# What Does This C-Type Lectin Domain Protein Ask of a Small Binder?

The target is a C-type lectin domain-containing protein from Percomorphaceae.

Target sequence: MASSLLFIVGLCLTTGLWSGANAHPEDDPCCDTCKICPAGWTQFDGHCYMYRHTPMVWADAEVACVAIGGNLASIPDKAVYEFIRRIINTSTNKDGATWVGGNDSSKEGVWMWSDGSKFDFQGWPVGEPNNAGKEEHCMELNLKEKDFPNDTKCSSEMPFVCRMRL

Starting binder: DDDDDDDDEEIEYLLRRMERIIKEMEKYPADDEDLARQLQMAKFLKKYVKKSPKKNKRERIRVMRRMIRKYARALREYRRKKRRQ

Modelled complex:
């Protein structure tokens, strides 16, 4: 293993000078140091995202994401929000309701991301989260096929987006 | 089936390891908000995975192994941060 790594590094230094400006990272034999998402995942800003079509209750969706190395997607900023909406749209040709990692399942009214990152989401529409009913709530995007993040019962079944670090 | 019994033994072993990790995390829940959030999710997932004994044992094993790795790393990160303070 160490010999193979040294050989690859040496080859990349020489071919980098030879290959020129038209290198394509996914086709480059030297790209073992270029972090690329696994097949089936889409890369954005240091993370990998995968849309999953099978509707599941929120907890099953989280477990399914963990099984493949991720979590239900956290949304740290607007750029990630818009990217996730784009993945949903390109995967289904519509803005379908979709689970993400937001939840208050451990304590009602206290929101967190399932990946353990800090929940500071700034994109709630006026009146949301409304915590309708007295049950645990989970976060969906695209309520009624609109640009509308929403809290809903975690027992609903929806497709979902997984996220993992690159 | 012998494979099925081996999976049951592995599931039992992994559940014990998860409980040990959660117990260690509980020693520090007030000190660090990041560790506290990880602990909340670890408890939720452990309970949920434990309640699903009949389905896809190999997937449950994969999930528990990934959870153990993630939360053991969270503990190590916390302890390293405390040493630097």
């Amino acid at each position: 293993m160490a010999s193979s790594l040294l050989f690859i590094v040496g080859l990349c230094l020489t071919t980098g000078l030879w290959s020129g400006a038209n290198a394509h990272p996914e086709d480059d034999p030297c790209c073992d140091t270029c972090k690329i998402c696994p097949a089936g995942w889409t890369q954005f800003d240091g993370h990998c995202y995968m849309y999953r079509h099978t509707p599941m209750v929120w907890a099953d969706a989280e477990v399914a994401c963990v099984a493949i190395g991720g979590n239900l997607a956290s949304i740290p900023d607007k750029a990630v929000y818009e990217f996730i909406r784009r993945i949903i749209n390109t995967s289904t040709n519509k803005d379908g309701a979709t689970w993400v990692g937001g939840n208050d399942s451990s304590k009602e009214g206290v929101w967190m991301w399932s990946d353990g990152s800090k929940f500071d989401f700034q994109g709630w529409p006026v009146g949301e989260p409304n915590n309708a009913g007295k049950e645990e709530h989970c976060m969906e995007l695209n309520l009624k096929e609109k640009d509308f993040p929403n809290d809903t019962k975690c027992s609903s079944e929806m497709p979902f987006v997984c996220r993992m670090r690159l | 089936d012998d494979d099925d019994d081996d999976d049951d033994e592995e599931i039992e072993y992994l559940l014990r390891r998860m409980e040990r990790i959660i117990k260690e995390m509980e020693k520090y829940p007030a000190d660090d908000e990041d560790l506290a959030r990880q602990l909340q999710m670890a408890k939720f997932l452990k309970k949920y995975v434990k309640k699903s004994p009949k389905k896809n044992k190999r997937e449950r094993i994969r999930v528990m192994r990934r959870m153990i790795r993630k939360y053991a790393r969270a503990l190590r990160e916390y302890r390293r941060k405390k040493r630097r303070q």

Every structure and every outcome below is computed by a predictive model; nothing here has been measured in a laboratory.

## 1. Asp5 to Ala and Arg66 to Lys

What happens when the binder's Asp5 becomes Ala and its Arg66 becomes Lys? Asp5, in the first helix, is clear of the target. Arg66, in the third, lies against the target's Val66, Ala67 and Gly69, and its side chain hydrogen-bonds to the backbone of Ala67.

Prediction: the pair is expected to hurt, and the starting design stays the best design so far. Lys66 still meets Val66 and Ala67 but loses Gly69 and the hydrogen bond. That lost bond may be part of the cost, though the two changes are not separated here.

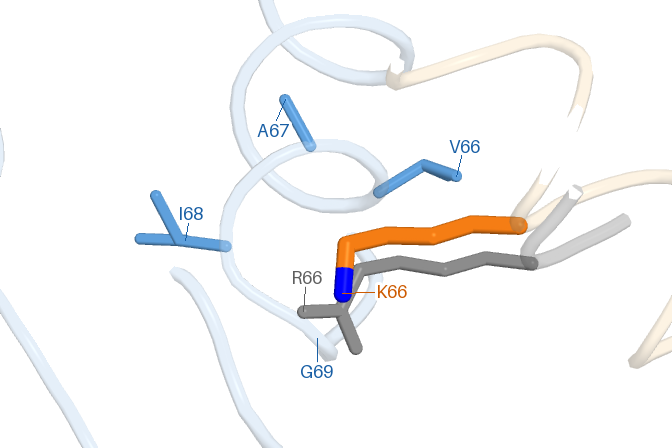
Close-up of binder Arg66 to Lys, old side chain gray, new one orange, with target residues Val66, Ala67, Ile68 and Gly69 in blue. Each close-up shows one of several predicted models, with close polar atoms joined by dashes; the discussion ignores those that don't recur across predictions.

## 2. Lys55 to Tyr and Arg79 to Leu

What if Lys55, in the loop between the second and third helices, becomes Tyr, while Arg79 in the third helix becomes Leu? Neither old residue has a lasting contact with the target.

Prediction: computed binding goes up, and this becomes the best design so far. The pose shifts. Tyr55 now hydrogen-bonds to the target's Asp60 and rests on its Val63, while Leu79 still touches nothing there. Binder Leu45, Val49 and Lys54 also gain contacts, with target Glu62, Val63 and Asp60 respectively, though a few others are lost. Tyrosine plausibly suits this spot because its ring can cover a greasy residue while its hydroxyl meets a charged one.

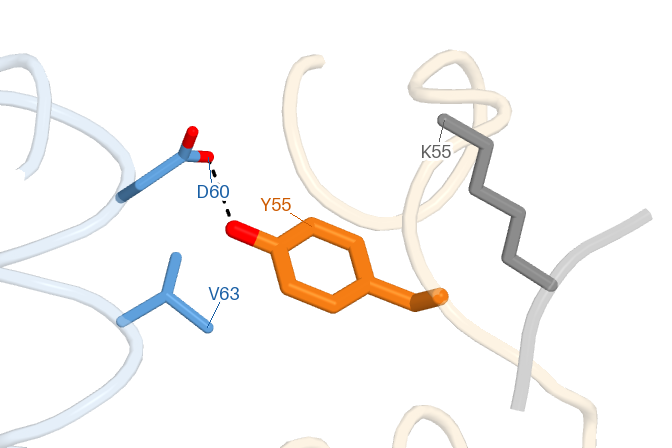
Close-up of binder Lys55 to Tyr, the old binder laid onto the new pose, with target residues Asp60 and Val63.

## 3. Tyr48 to His and Arg62 to Tyr

Can Tyr48 in the second helix give way to His, with Arg62 in the third becoming Tyr? Tyr48 sits against the target's Ala59, Asp60 and Val63 and hydrogen-bonds to Asp60. Arg62 only grazes Ala67.

Prediction: yes, the pair is predicted to bind more tightly, and it is carried forward as the best design so far. His48 keeps Ala59 and the hydrogen bond to Asp60 but gives up Val63. Tyr62 still only grazes Ala67. Elsewhere, binder Phe44 regains the target's Trp58 and Gln40 regains Met112. Histidine may fit because it is smaller yet still polar enough to serve Asp60; how much Tyr62 adds is unknown.

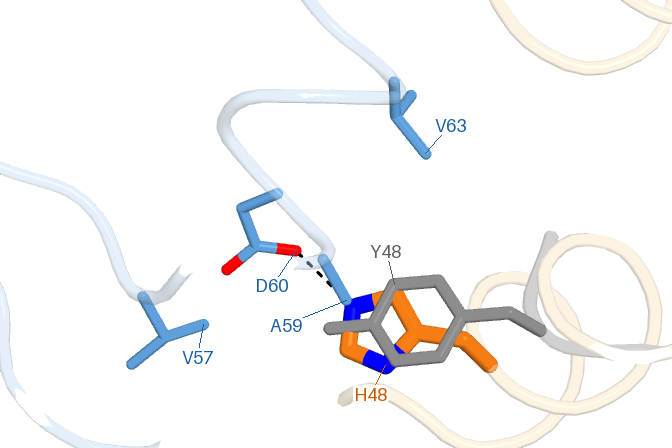
Close-up of binder Tyr48 to His, with target residues Val57, Ala59, Asp60 and Val63.

## 4. Gln38 to His and Met41 to Asn

How does the second helix take Gln38 to His together with Met41 to Asn? Gln38 makes only fleeting contact with the target's Asp115 and Gly116. Met41 nestles against Trp58, Met112 and Ser114.

Prediction: predicted affinity falls sharply, and the best design so far is unchanged. The model no longer settles on a trustworthy placement, so no new contacts can be read. Asparagine is shorter and more polar than methionine, a likely poor match for Trp58 and Met112, but His38 could share the blame.

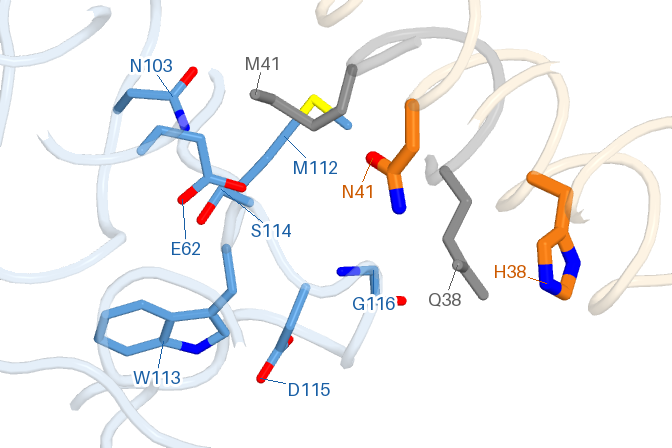
Close-up of binder Met41 to Asn and Gln38 to His, with target residues Glu62, Asn103, Met112, Trp113, Ser114, Asp115 and Gly116.

## 5. Pro29 to Ala and Ala36 to Glu

Do changes away from the interface matter? Here Pro29, in the loop before the second helix, becomes Ala, and Ala36, within that helix, becomes Glu. Neither touches the target.

Prediction: computed binding stays about level, so the best design so far is kept. The new residues make no contact either. Binder Arg37 picks up the target's Ser117 while Gln40 lets go of Met112. With both sites off the surface, a small effect is unsurprising.

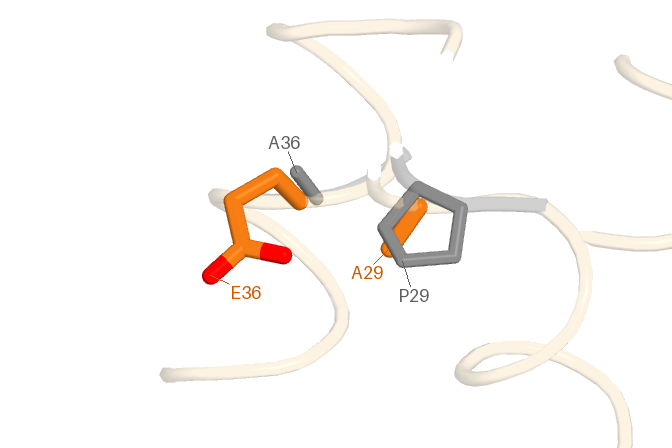
Close-up of binder Pro29 to Ala and Ala36 to Glu, with no target residue close enough to be drawn.

## 6. Ile21 to Leu and Arg66 to Lys

What does Arg66 to Lys do in the current design, paired this time with Ile21 to Leu in the first helix? Ile21 has no contact with the target. Arg66 lies on Ala67 and its side chain hydrogen-bonds to that residue's backbone.

Prediction: essentially no change is expected, and the best design so far stands. Lys66 keeps Ala67 but again loses the hydrogen bond. Since that loss costs nothing visible here, it cannot by itself account for round 1, where the partner change and the surrounding design were different.

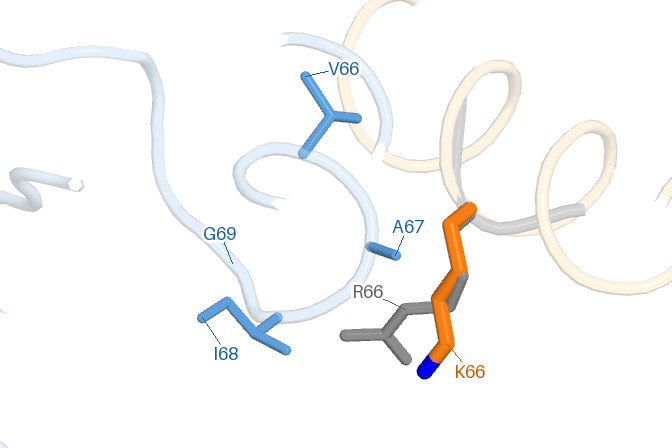
Close-up of binder Arg66 to Lys in the later design, with target residues Val66, Ala67, Ile68 and Gly69.

## 7. Gln40 to Ala and Arg76 to Leu

Is the length of Gln40 needed? It becomes Ala in the second helix, while Arg76 in the third becomes Leu. Gln40 leans on the target's Met112; Arg76 touches nothing on the target.

Prediction: predicted affinity barely moves, and the best design so far remains. Ala40 still reaches Met112, and Leu76 finds the target's Cys12 and Leu17. Binder Arg37 trades its hydrogen bond to the backbone of Ser117 for simple contact with that residue. The polar end of Gln40 is probably dispensable, although Leu76 could be masking a small loss.

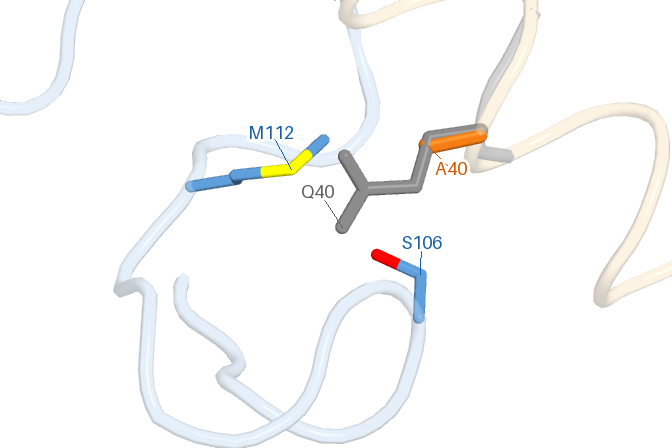
Close-up of binder Gln40 to Ala, the old binder laid onto the new pose, with target residues Ser106 and Met112.

## 8. Phe44 to Glu and Lys54 to Met

What if Phe44 in the second helix becomes Glu and Lys54 in the following loop becomes Met? Phe44 covers the target's Trp58, Ala59 and Ser105. Lys54 lies along Met56 and Asp60.

Prediction: the pair is expected to hurt badly, leaving the best design so far in place. No dependable pose emerges. A charged group is a likely misfit where an aromatic ring met Trp58, but losing the positive charge of Lys54 near Asp60 may also count.

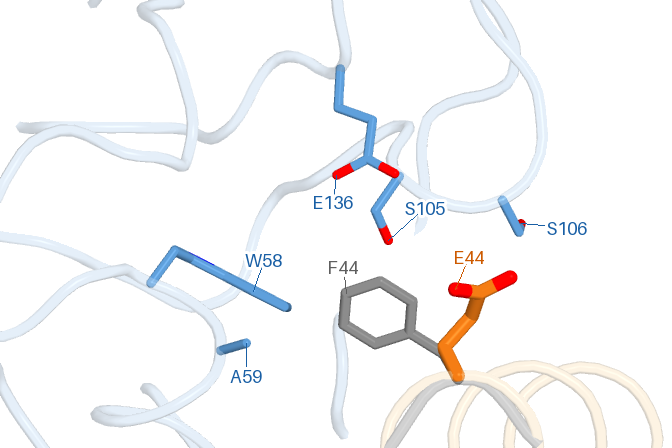
Close-up of binder Phe44 to Glu, the variant laid onto the earlier design's pose, with target residues Trp58, Ala59, Ser105, Ser106 and Glu136.

## 9. Val63 to Met and Lys70 to Tyr

How flexible is the third helix when the binder's Val63 becomes Met and Lys70 becomes Tyr? Binder Val63 meets the target's own Val63. Lys70 touches Val66 and hydrogen-bonds to Asn71 and to the backbone of Gly70.

Prediction: computed binding hardly changes, and the best design so far is retained. Met63 keeps the target's Val63. Tyr70 keeps Val66 and the hydrogen bond to Asn71 but drops the one to Gly70. Both replacements seem able to do most of the original work.

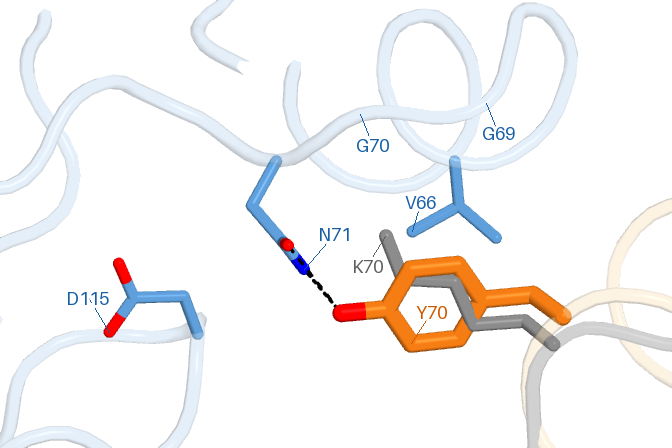
Close-up of binder Lys70 to Tyr, with target residues Val66, Gly69, Gly70, Asn71 and Asp115.

## 10. Phe44 to Lys and Tyr55 to His

Does a positive charge suit position 44? Phe44 becomes Lys while Tyr55 becomes His. Phe44 covers the target's Trp58, Ala59 and Ser105; Tyr55 hydrogen-bonds to Asp60 and rests on Val63.

Prediction: a large predicted loss follows, so the best design so far does not change. The placement is again unreliable. Lysine lacks the aromatic face that Phe44 offers Trp58, which may matter, but the change at Tyr55 clouds the verdict.

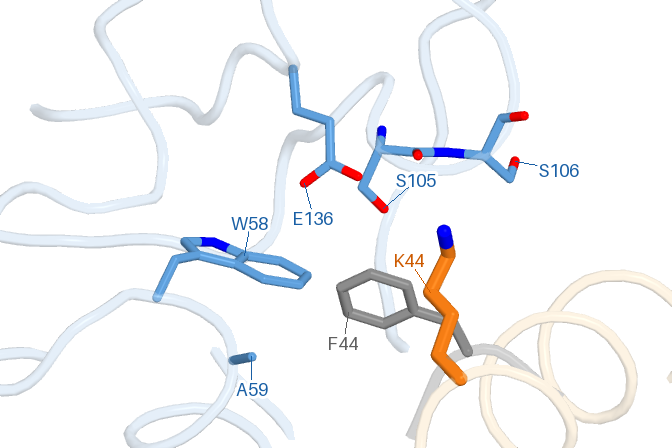
Close-up of binder Phe44 to Lys, the variant laid onto the earlier design's pose, with target residues Trp58, Ala59, Ser105, Ser106 and Glu136.

## 11. Met41 to Leu and Tyr62 to Arg

Will another greasy residue serve at position 41? Met41, which sits against the target's Trp58, Met112 and Ser114, becomes Leu. Tyr62, which merely skims Ala67, returns to Arg.

Prediction: predicted affinity drops steeply, and the best design so far holds. There is no pose firm enough to interpret. Leucine is as greasy as methionine, so polarity cannot be the trouble at 41; its different shape might be, or the loss of Tyr62.

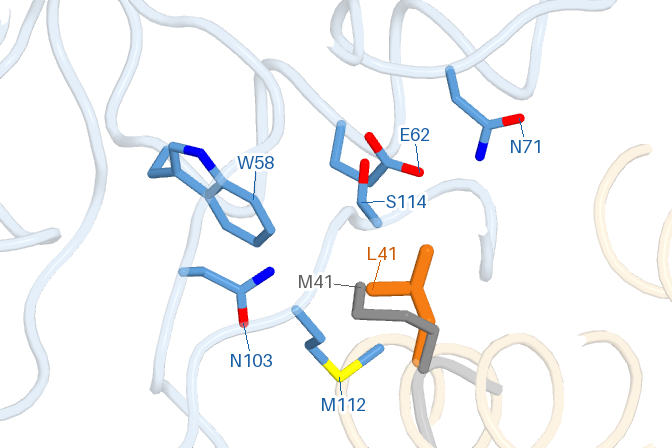
Close-up of binder Met41 to Leu, the variant laid onto the earlier design's pose, with target residues Trp58, Glu62, Asn71, Asn103, Met112 and Ser114.

## 12. Arg37 to Pro and Tyr55 to Ile

What becomes of the interface when Arg37 in the second helix turns to Pro and Tyr55 to Ile? Arg37 touches the target's Met112, Gly116 and Lys118, and its side chain hydrogen-bonds to the backbone of Gly116 and Ser117. Tyr55 bonds to Asp60 and covers Val63.

Prediction: this version is predicted to bind much more weakly, and the best design so far stays. The pose shifts. Pro37 retains only Met112; Ile55 retains Val63 but not the bond to Asp60. Neither new side chain can form a hydrogen bond, a likely shared cause.

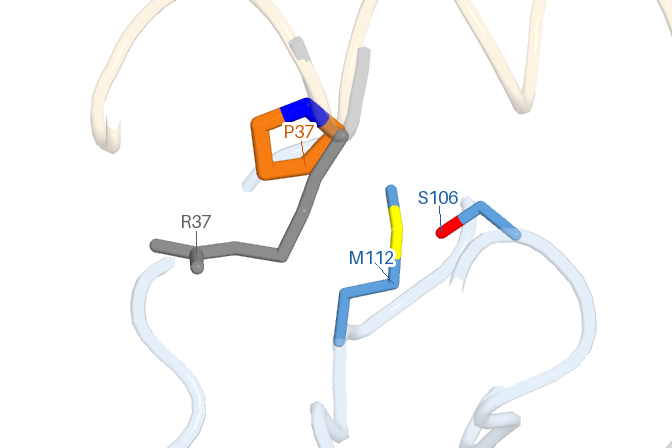
Close-up of binder Arg37 to Pro, the old binder laid onto the new pose, with target residues Ser106 and Met112.

## 13. Asp34 to Ser and Met41 to Tyr

Could an aromatic residue replace Met41? It becomes Tyr, while Asp34 in the same helix becomes Ser. Met41 touches the target's Trp58, Met112 and Ser114; Asp34 has only glancing contact with Gly116 and Ser117.

Prediction: computed binding goes down, so the best design so far is not replaced. Tyr41 gains a hydrogen bond to Asn103 and touches Trp113 and Ser114, but leaves Trp58 and Met112. The bulkier ring may simply not fit where methionine did; Ser34 may also contribute.

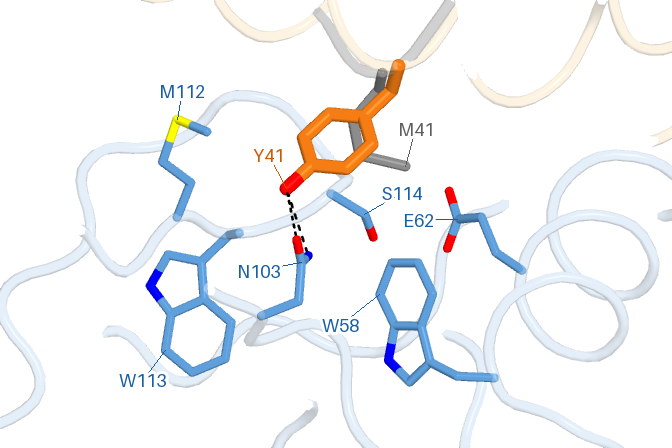
Close-up of binder Met41 to Tyr, with target residues Trp58, Glu62, Asn103, Met112, Trp113 and Ser114.

## 14. Arg37 to Gln and Phe44 to Glu

Can Gln stand in for Arg37 while Phe44 becomes Glu? Arg37 contacts the target's Met112, Gly116 and Lys118 and hydrogen-bonds to the backbone of Gly116 and Ser117. Phe44 covers Trp58, Ala59 and Ser105.

Prediction: a severe loss is predicted, and the best design so far persists. Gln37 keeps Met112 and Gly116 but neither hydrogen bond. Glu44 gains a hydrogen bond to Ser106 and loses all three of Phe44's contacts. One polar bond probably cannot repay that greasy contact, though the split between the two sites is unknown.

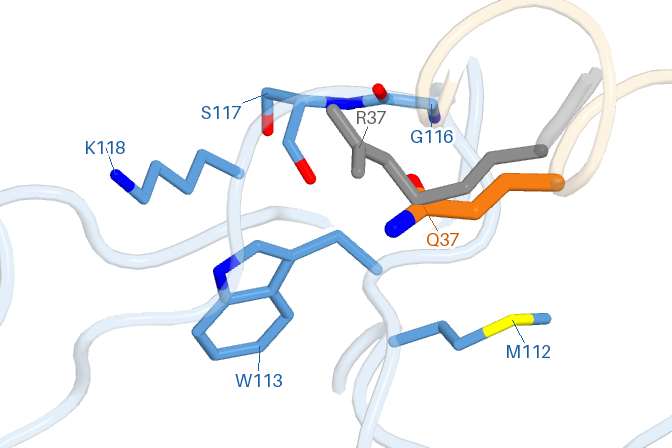
Close-up of binder Arg37 to Gln, with target residues Met112, Trp113, Gly116, Ser117 and Lys118.

## 15. Gln38 to Asn and Leu45 to Gln

What do two modest-looking changes in the second helix do, Gln38 to Asn and Leu45 to Gln? Gln38 only skirts the target's Asp115 and Gly116, and Leu45 lies against Glu62.

Prediction: the pair is expected to hurt greatly; the best design so far is untouched. The model finds no convincing placement. The few contacts lost do not explain so large a fall.

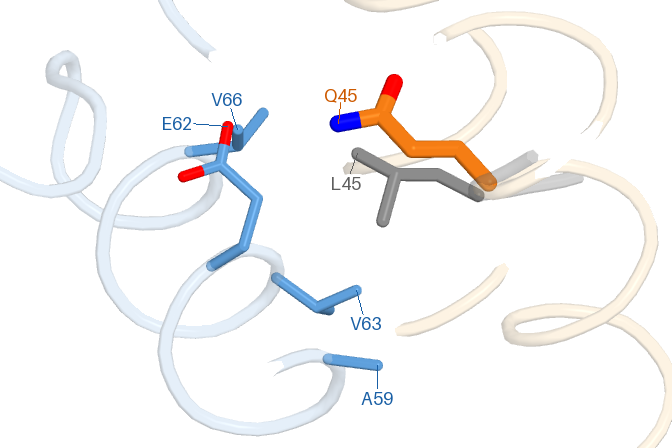
Close-up of binder Leu45 to Gln, with target residues Ala59, Glu62, Val63 and Val66.

## 16. Tyr55 to Met and Arg66 to Glu

What if Tyr55 becomes Met and Arg66 reverses its charge to Glu? Tyr55 hydrogen-bonds to the target's Asp60 and covers Val63. Arg66 rests on Ala67 and hydrogen-bonds to its backbone.

Prediction: predicted affinity falls, and the best design so far remains ahead. Met55 keeps Val63 without the bond to Asp60, and Glu66 touches Val66 instead of Ala67. The lost hydrogen bonds may weigh more than the greasy contact that survives, but neither change is isolated.

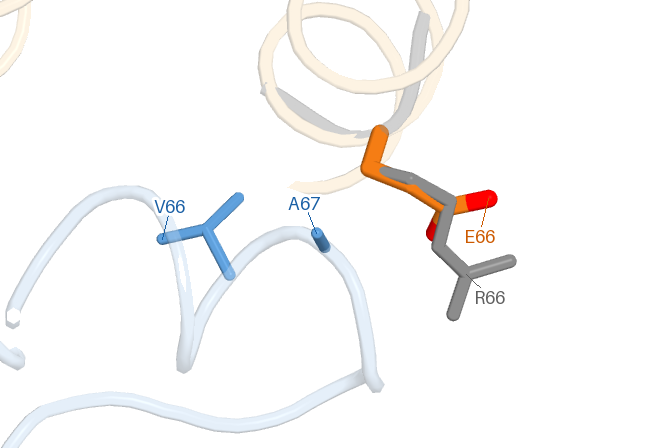
Close-up of binder Arg66 to Glu, the old binder laid onto the new pose, with target residues Val66 and Ala67.

## 17. His48 to Ala and Tyr55 to His

How much rests on the two residues facing Asp60? His48, which touches the target's Ala59 and hydrogen-bonds to Asp60, becomes Ala. Tyr55, which also bonds to Asp60 and covers Val63, becomes His.

Prediction: the modelled interface weakens greatly, and the best design so far is kept. Ala48 has only slight contact with Ala59 and Val63. His55 touches Met56, Val63 and Ala64 and hydrogen-bonds to the backbone of Asp60. Alanine is too small and nonpolar to replace His48's bond, a probable part of the loss.

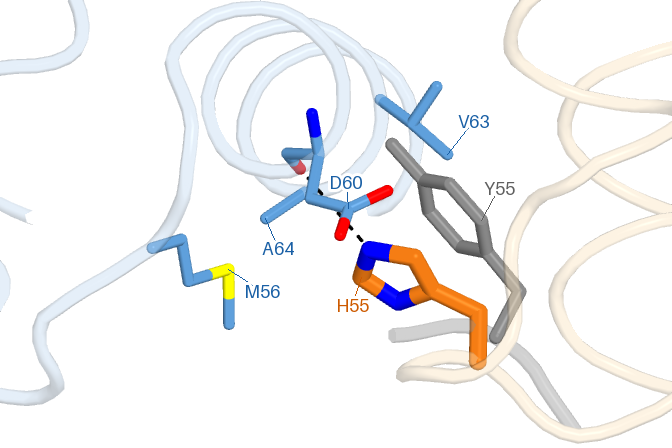
Close-up of binder Tyr55 to His, the old binder laid onto the new pose, with target residues Met56, Asp60, Val63 and Ala64.

## 18. Val49 to Ile and Tyr62 to Leu

Does extra grease help where the helices meet the target's valines? Val49, which contacts the target's Val63, becomes Ile, and Tyr62, which just reaches Ala67, becomes Leu.

Prediction: no, the pair is predicted to bind more weakly, and the best design so far keeps its place. Ile49 still meets Val63, and Leu62 now sits firmly on Ala67. Yet binder Lys70 loses Val66 and its hydrogen bond to Asn71. Why the balance is negative is not clear from the contacts.

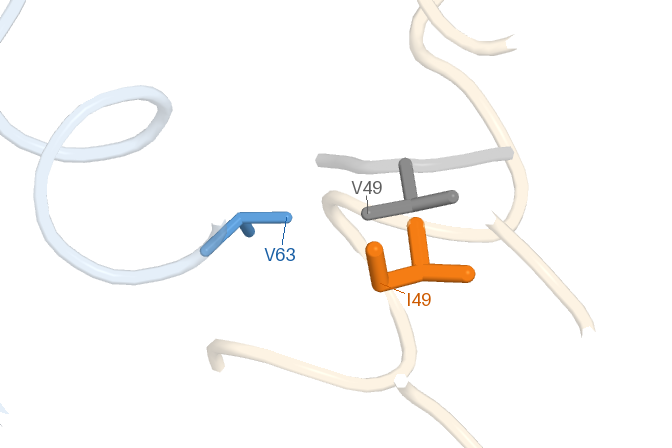
Close-up of binder Val49 to Ile, with target residue Val63.

## The best design overall

The best design is the one from round 3. It differs from the start by Tyr48 to His, Lys55 to Tyr, Arg62 to Tyr and Arg79 to Leu, and its predicted binding is far better than the start's.

Final binder: DDDDDDDDEEIEYLLRRMERIIKEMEKYPADDEDLARQLQMAKFLKKHVKKSPKYNKRERIYVMRRMIRKYARALREYLRKKRRQ

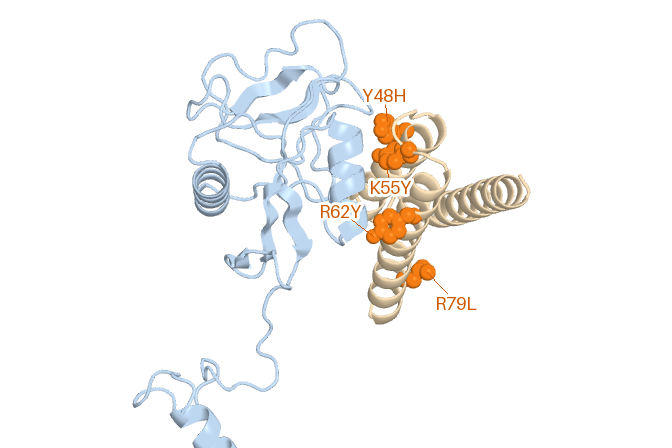
The whole final complex, target pale blue and binder pale orange, with the side chains that differ from the start as orange spheres.

## What does this target want from a binder?

The predictions favor a second helix that presents grease in its middle and an arginine near its beginning. Phe44 and Met41 share the target's Trp58. Glu or Lys at 44, and Asn, Leu or Tyr at 41, all come with predicted losses, so an aromatic residue at 44 and methionine itself at 41 look safest. Arg37 reaches the backbone of Gly116 and Ser117; Pro and Gln there both accompany large losses.

Around the target's Asp60, the predictions favor side chains that can hydrogen-bond: His48 and Tyr55. At 55, Met, Ile and His all appear in weaker designs, and the His variants show that polarity alone may not be enough.

The third helix looks more forgiving. Met at 63 and Tyr at 70 are tolerated together, as is Ala at 40 in the second helix alongside Leu76. Lys at 66 gives mixed results, and Glu appears only in a weaker design.

Above all, avoid putting charge at 44 or removing the hydrogen-bonding groups at 37, 48 and 55. Be cautious at 38, 45, 49 and 62, where losses occur that the contacts do not explain. Every round pairs two changes, so these remain leanings about positions, not proven effects of single residues.